# Antibody contacts with an Aureispira sorting domain protein

The target was a T9SS type A sorting domain-containing protein from unclassified Aureispira, possibly just one domain of it.

Target sequence: MMDLSYELPEGLEKGQLVVTSTTGARMTQVALRNNVGQLTLNTKEWVSGIYFATLFCEGQEAKVFKIVIQK

Starting antibody Fv, numbered sequentially along each chain: VH: EVQLEESGPELVRPGTSVKISCKASGYTFTNSFTGWVKQRPGHGFEWIGDIRPGDGFTTNNEKFRGKAILTADTSSSTAYMQLSSLTSEDSAVYFCAREDGDSAPGTYWGQGTSVTVSS VL: DIVLTQAAFSNPVTLGASASISCRSSKSLVNSFGIIYLYWYLQKPGQSPQLLIYQASNRASGAPDRFSGSGSGTDFTLRISRVEAEDVGVYYCAQIYVFPATFGGGTKLEIK

Predicted complex (target, then binder):
Amino acid sequence: MMDLSYELPEGLEKGQLVVTSTTGARMTQVALRNNVGQLTLNTKEWVSGIYFATLFCEGQEAKVFKIVIQK
Amino acid sequence: EVQLEESGPELVRPGTSVKISCKASGYTFTNSFTGWVKQRPGHGFEWIGDIRPGDGFTTNNEKFRGKAILTADTSSSTAYMQLSSLTSEDSAVYFCAREDGDSAPGTYWGQGTSVTVSS
Amino acid sequence: DIVLTQAAFSNPVTLGASASISCRSSKSLVNSFGIIYLYWYLQKPGQSPQLLIYQASNRASGAPDRFSGSGSGTDFTLRISRVEAEDVGVYYCAQIYVFPATFGGGTKLEIK
């Protein structure tokens, strides 16, 4: 389990959080309905490695987080 | 080994619906995204959408809103795509693919389902 | 939607020669950490697509080492050294950066 806090760019109320592996495989996707929030990712099935959580607003990258899973 | 087996060819009339299946094996079906892609001669590939079977979450291409409905049955490890209100524009080969996991996206594809819409 | 542009045909090549296939994207496919979400697929006649290159330059498991990819941003190239008869087919670039995922129109490799 991994907790993430996020904040959408000024004036935006909706977004998508997409987590991909280094190969681009999508691990999860969550619709974001508030401009500030917190969510928990279930990482149990993820192998050790680097992942990228990308926050999309209006179809564009607003922010990207690097996630390291070590098991 | 990872395998995706699609249902057989469909010959259908305009205005009807068809449902094609994609049976998965060799991986944890419930936690993997299963994607659907349309291929027509002269139009290349169009991504339709995908589904995470465990909770039914879908991502849908707006171009196919109202045309394609994606579902899954976790007990049989089978993803489904229903195409409605069929026209000649829906005549195509439809592929399912595994979009995630330890492999790069699109490493594993079904064999394709041919749908022919004719009057 | 991100548009990927490919020429419909490669220049015909003789067996054993090199071929290059280009793909141009309407928007950058690179994220802030330098990860490139551009993929190359081969569809041989009568077959499902097979992944050759992921993230612009990495060979997929099972892809012959004569395939290589390069490029960044919006301009990408698939290179095939020592073209073999089994390489005949249509080569597609695809992006999985911004939904909906999109494909180029495909480039048919011709052997003369």

Nothing here was measured: all structures and binding outcomes are computed predictions.

## The CDR-H3 and CDR-L1 loops

Step 1 combined heavy F33A, E99M and P105W with light Y37T. The model suggested that these mutations left affinity lower than in the starting design, our first reference. They removed two aromatic rings, a charge and a proline, but neither design had a reliable placement on the target, so contacts could not explain the decline.

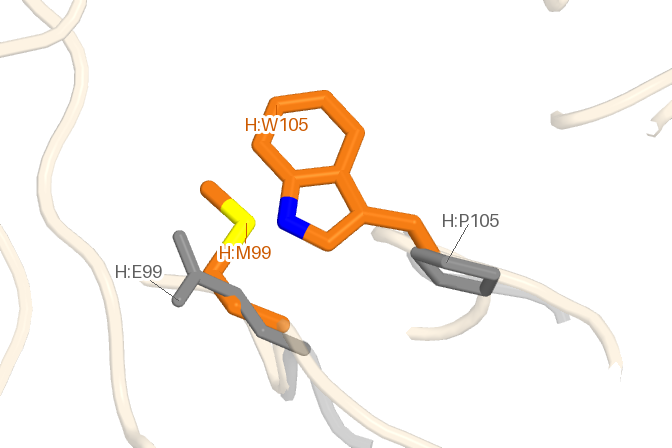
Heavy P105W and E99M, with the old binder overlaid on the new pose, old side chains gray and new ones orange; target residues, blue in close-ups, are too distant to appear. Each close-up shows one of several predicted models, with close polar atoms joined by dashes; the text counts only contacts that most of the models share.

In step 2, the variant with heavy D100E and G101W and light S32L and F33L was predicted to be a weaker binder than the reference. Both loops gained hydrophobic side chains, yet the binding position remained uncertain.

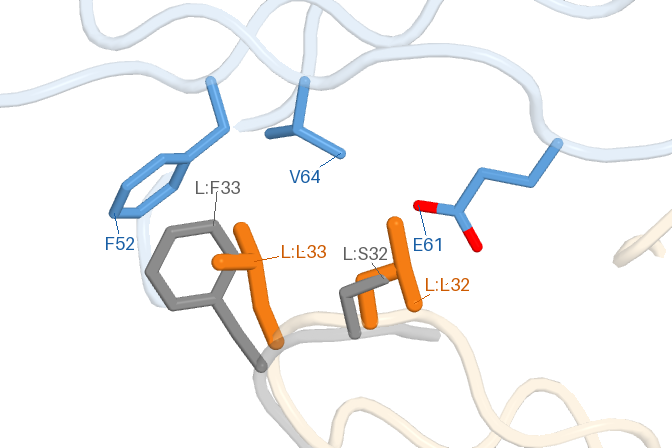
Light F33L and S32L near target F52, E61 and V64, with the old binder overlaid on the new pose.

In step 3 of our computational screen, heavy T59S, D100F and P105T with light S32W were predicted to weaken binding. Despite two new aromatic rings, there was again no dependable pose to interpret.

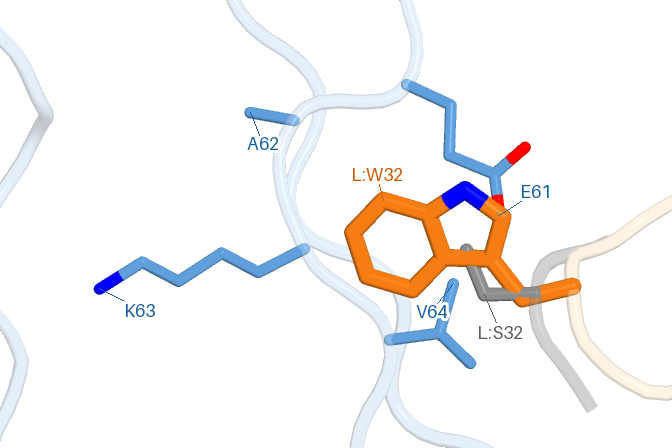
Light S32W near target E61, A62, K63 and V64.

Step 4 made one mutation, heavy A104P, which the model suggested raised affinity. The complex now had a credible pose, with this CDR-H3 proline resting against target T23. Proline restricts the backbone, so it may have held the loop in a shape suited to the target's T23–A25 loop. This variant became the reference.

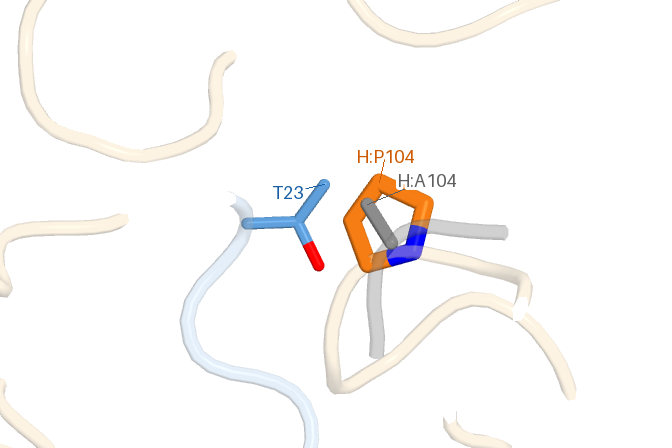
Heavy A104P beside target T23.

In step 5, the variant carrying heavy D100G, P104K and P105L and light Y37F was a much weaker predicted binder. In the reference, heavy P104 lay against target T23, heavy P105 against target G24 and A25, and light Y37 against target G24, while heavy D100 only grazed target A25. The variant had no reliable pose. Losing both prolines and adding a glycine plausibly loosened CDR-H3, although no single mutation could be blamed.

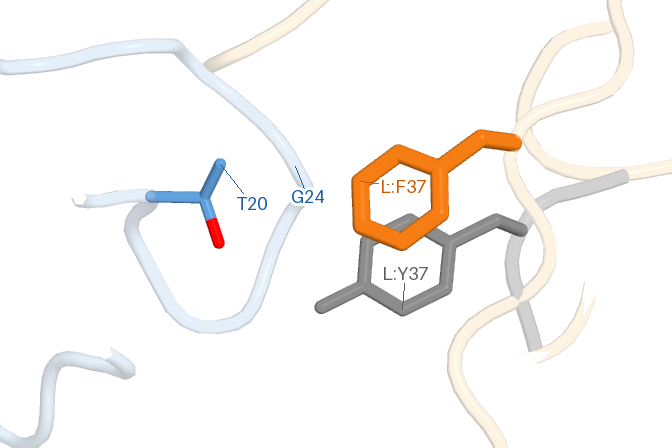
Light Y37F near target T20 and G24.

## The surface around target R26, Q29 and F56

In step 6, heavy D50A and E99D with light Y54S were predicted to weaken binding greatly. Heavy D50 and E99 had both formed salt bridges with target R26. Heavy E99 had also hydrogen-bonded to that arginine's backbone and packed against it and target A25, while light Y54, in the framework, had covered target T23. No trustworthy pose survived. Alanine removes a charge and aspartate shortens the other's reach, so the arginine's pairing probably suffered.

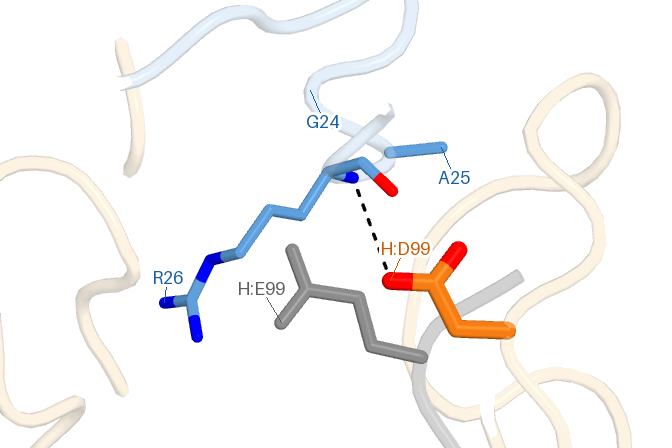
Heavy E99D near target G24, A25 and R26.

For step 7, the model suggested that light F99E left affinity about where it was. This CDR-L3 phenylalanine had packed against target V18 and F56, whereas glutamate hydrogen-bonded to target Q29. Light Y37 gained a bond to target T20, but heavy T59 lost its bond to target Q29, and light F33 left target F65. Gains and losses apparently balanced, and the reference stayed.

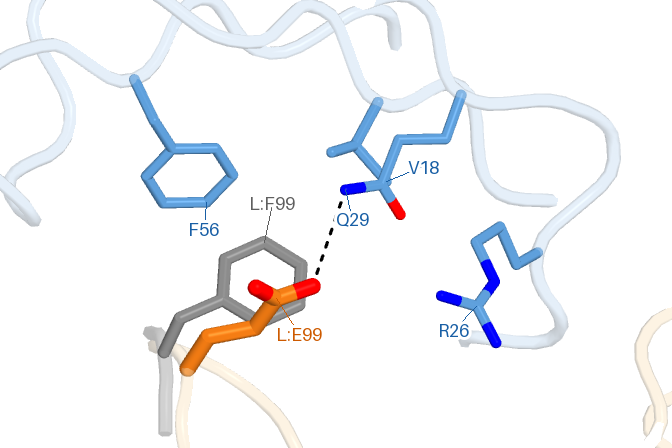
Light F99E among target V18, R26, Q29 and F56.

In step 8, the variant with heavy F57Y and light F33Y, V98Y and A101F was predicted to be a far stronger binder. Heavy Y57, in CDR-H2, kept the ring's packing on target Q29 and added hydrogen bonds to target Q16 and Q29, whose amides suit a hydroxyl. Light F101 reached target R26, where alanine had made no lasting contact. Light Y98 still touched target F56, and light Y33 stayed on target F52, V64 and K66 but left F65.

Elsewhere, new hydrogen bonds joined the heavy G101 backbone to target S21 and light Y37 to target T20, while light S32 lost one to target E61. The added bonds and aromatic surface may have helped, but no mutation was tested alone. All four entered the reference.

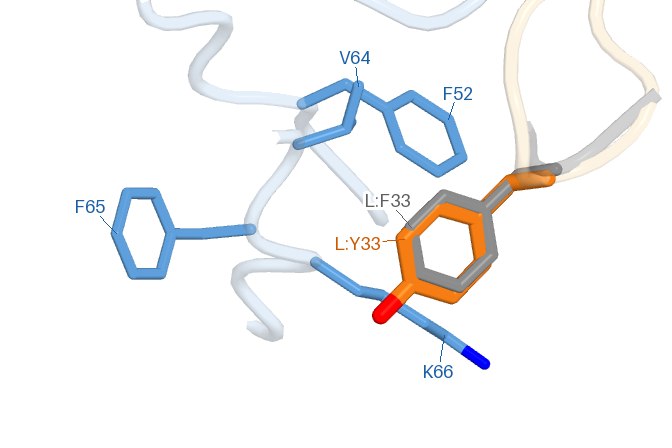
Light F33Y against target F52, V64, F65 and K66.

In step 9, heavy F33Y, Y57S and G101S with light Y98T were computed to weaken binding. Heavy S57 lost the tyrosine's hold on target Q16 and Q29. Heavy Y33 traded packing on target Q29 for a bond to its backbone, while heavy R52 lost its own bond there. Heavy S101 touched target M27 instead of bonding to S21, and light T98 still met target F56. Serine's short reach at heavy 57 was one likely cost.

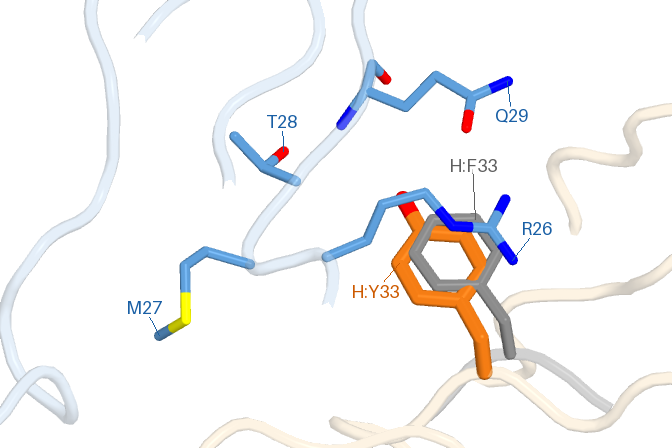
Heavy F33Y beside target R26, M27, T28 and Q29.

The model suggested that step 10, heavy R52L, Y57F and T107G, left affinity far lower. Heavy L52 could not reproduce arginine's bond to the target Q29 backbone and only brushed target M27. Heavy F57 still packed on target Q29 but lacked the hydroxyl for hydrogen bonding. Heavy 107 had no steady contact either way, though heavy P104 slipped off target T23. This polar edge seemed to need more than hydrophobic packing.

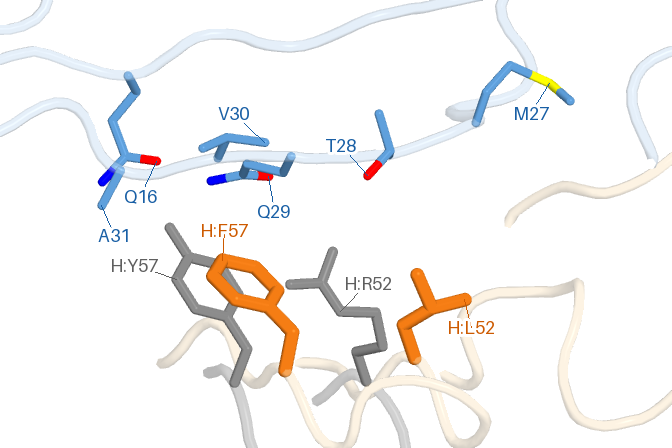
Heavy Y57F and R52L near target Q16 and M27 through A31.

## The CDR-L1 edge and the target's T23–Q29 stretch

In step 11, the variant with heavy S32A and light L29V and S32G was a stronger predicted binder. The first two positions had no steady target contact before or after, and light 32 continued to skim target E61 and V64. Nearby, light Y33 regained target F65 and light Y37 packed against target T20, while heavy G101 lost its bond to target S21. The mutated residues' own contacts did not explain the gain; the loops may have settled differently. This variant became the reference.

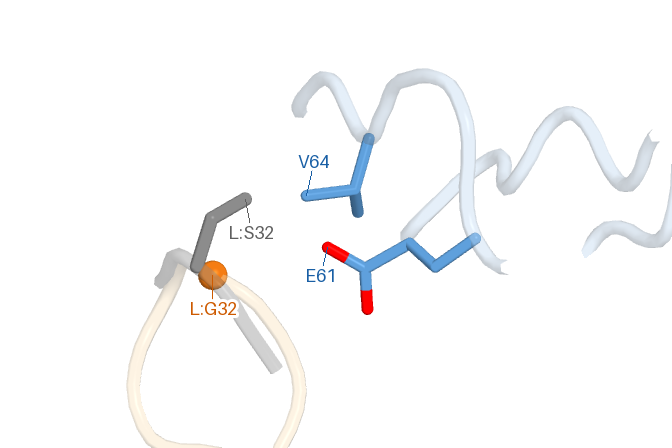
Light S32G near target E61 and V64.

In step 12, heavy Y57G and S103P with light G32S and Y54F were predicted to weaken binding sharply. Heavy G57 gave up the bond to target Q16 and the packing on Q29, and heavy P103 lost serine's faint touch on target T23 and A25. Light S32 bonded to target E61, and light F54 stayed on target T23. Heavy R52 and E99, though unchanged, lost their bonds to the target backbone, suggesting a wider disturbance of the heavy chain's fit.

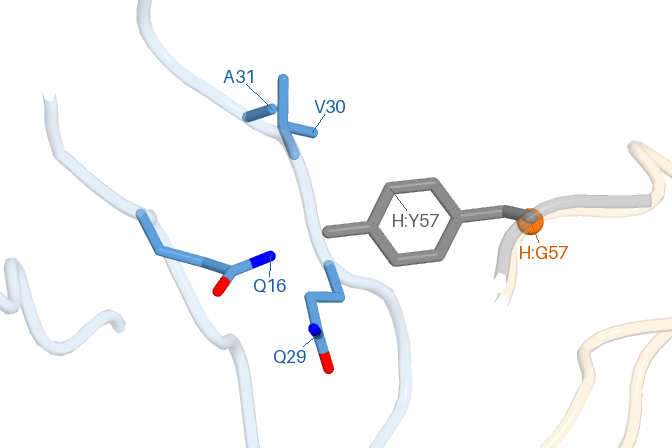
Heavy Y57G near target Q16, Q29, V30 and A31.

Step 13 joined heavy F33Y and Y57F to light Y98R and F99W, and the model suggested that affinity fell. Light W99 extended its packing from target Q29 to V18 and F56, but light R98 left target F56 and barely reached G59 and Q60. Heavy F57 lost the bond to target Q16, and heavy Y33 exchanged packing on target T28 and Q29 for a bond to the Q29 backbone. The larger tryptophan apparently could not offset these losses.

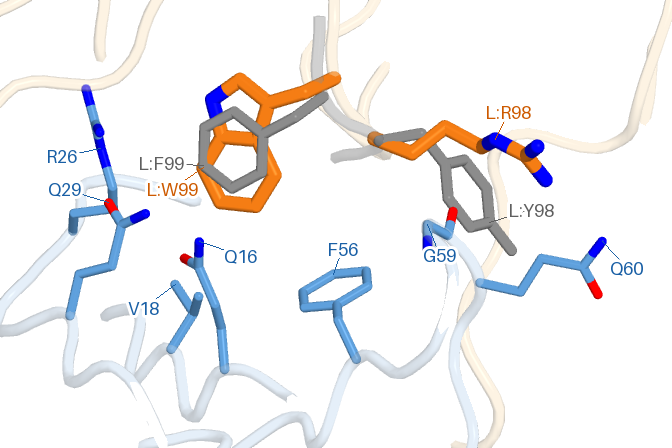
Light F99W and Y98R near target Q16, V18, R26, Q29, F56, G59 and Q60.

In step 14, the variant with heavy F33Y and Y57T and light Y54R was predicted to bind far more weakly. Heavy T57 lost target Q16 and scarcely reached Q29, and light R54 no longer covered target T23. Heavy Y33 again traded packing for a bond to the target Q29 backbone, while heavy R52 and E99 lost their bonds to the target backbone. Removing rings from two separate patches probably contributed.

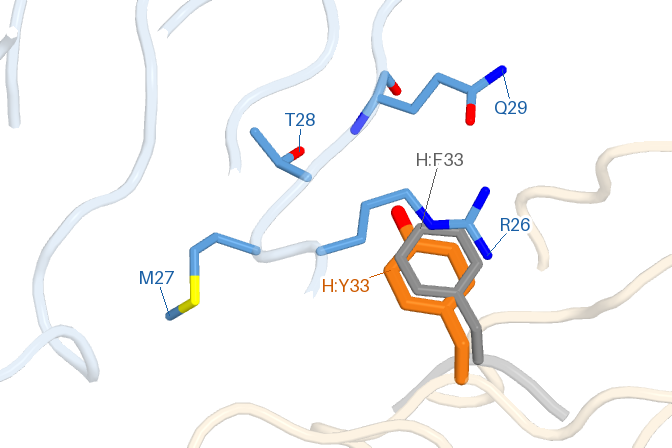
Heavy F33Y near target R26, M27, T28 and Q29.

In step 15 of the screen, heavy D50Q and E99Y with light Q55N were predicted to weaken binding severely. Both salt bridges to target R26 vanished: heavy Q50 bonded to target Q29 instead, and heavy Y99 made only a backbone-to-backbone bond with the arginine. The shorter light N55 still touched target T23 but lost the bond to the T22 backbone. As in step 6, the loss suggested that the arginine needed well-placed acids.

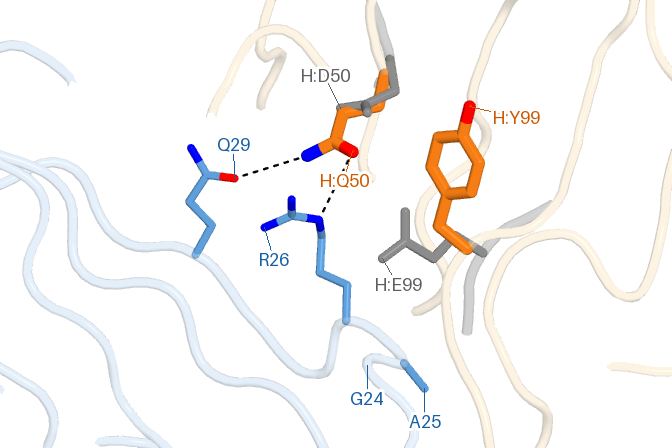
Heavy E99Y and D50Q near target G24, A25, R26 and Q29.

## The whole interface

The step 11 design was the best overall, with a confidently modelled interface and far stronger predicted binding than the start. It carried heavy S32A, F57Y and A104P and light L29V, S32G, F33Y, V98Y and A101F.

Final sequence: VH: EVQLEESGPELVRPGTSVKISCKASGYTFTNAFTGWVKQRPGHGFEWIGDIRPGDGYTTNNEKFRGKAILTADTSSSTAYMQLSSLTSEDSAVYFCAREDGDSPPGTYWGQGTSVTVSS VL: DIVLTQAAFSNPVTLGASASISCRSSKSVVNGYGIIYLYWYLQKPGQSPQLLIYQASNRASGAPDRFSGSGSGTDFTLRISRVEAEDVGVYYCAQIYYFPFTFGGGTKLEIK

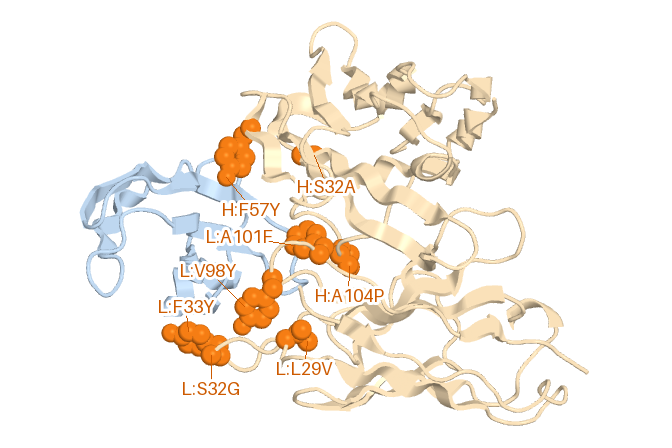
The final complex, with the target pale blue, the binder pale orange and side chains that differ from the start as orange spheres.

The predictions favored surrounding target R26 with two acids, heavy D50 and E99, and two rings, heavy F33 and light F101. Against the target's T23–A25 loop they favored prolines at heavy 104, the only gain traced to a single mutation, and heavy 105, supported by light Y37, Y39, Y54 and Q55. Target Q16 and Q29 suited hydrogen-bonding side chains with enough reach, notably heavy Y57 and R52. The strand surface around target F52, F56 and V64 suited aromatic residues, light Y33, Y97 and Y98, while light 99 tolerated glutamate when tested.

The predictions disfavored variants that neutralized or shortened the acids, removed the CDR-H3 prolines, replaced heavy Y57 or R52, put tyrosine at heavy 33, or took the ring from light 54. Those mutations always came in groups, so their individual costs remained uncertain.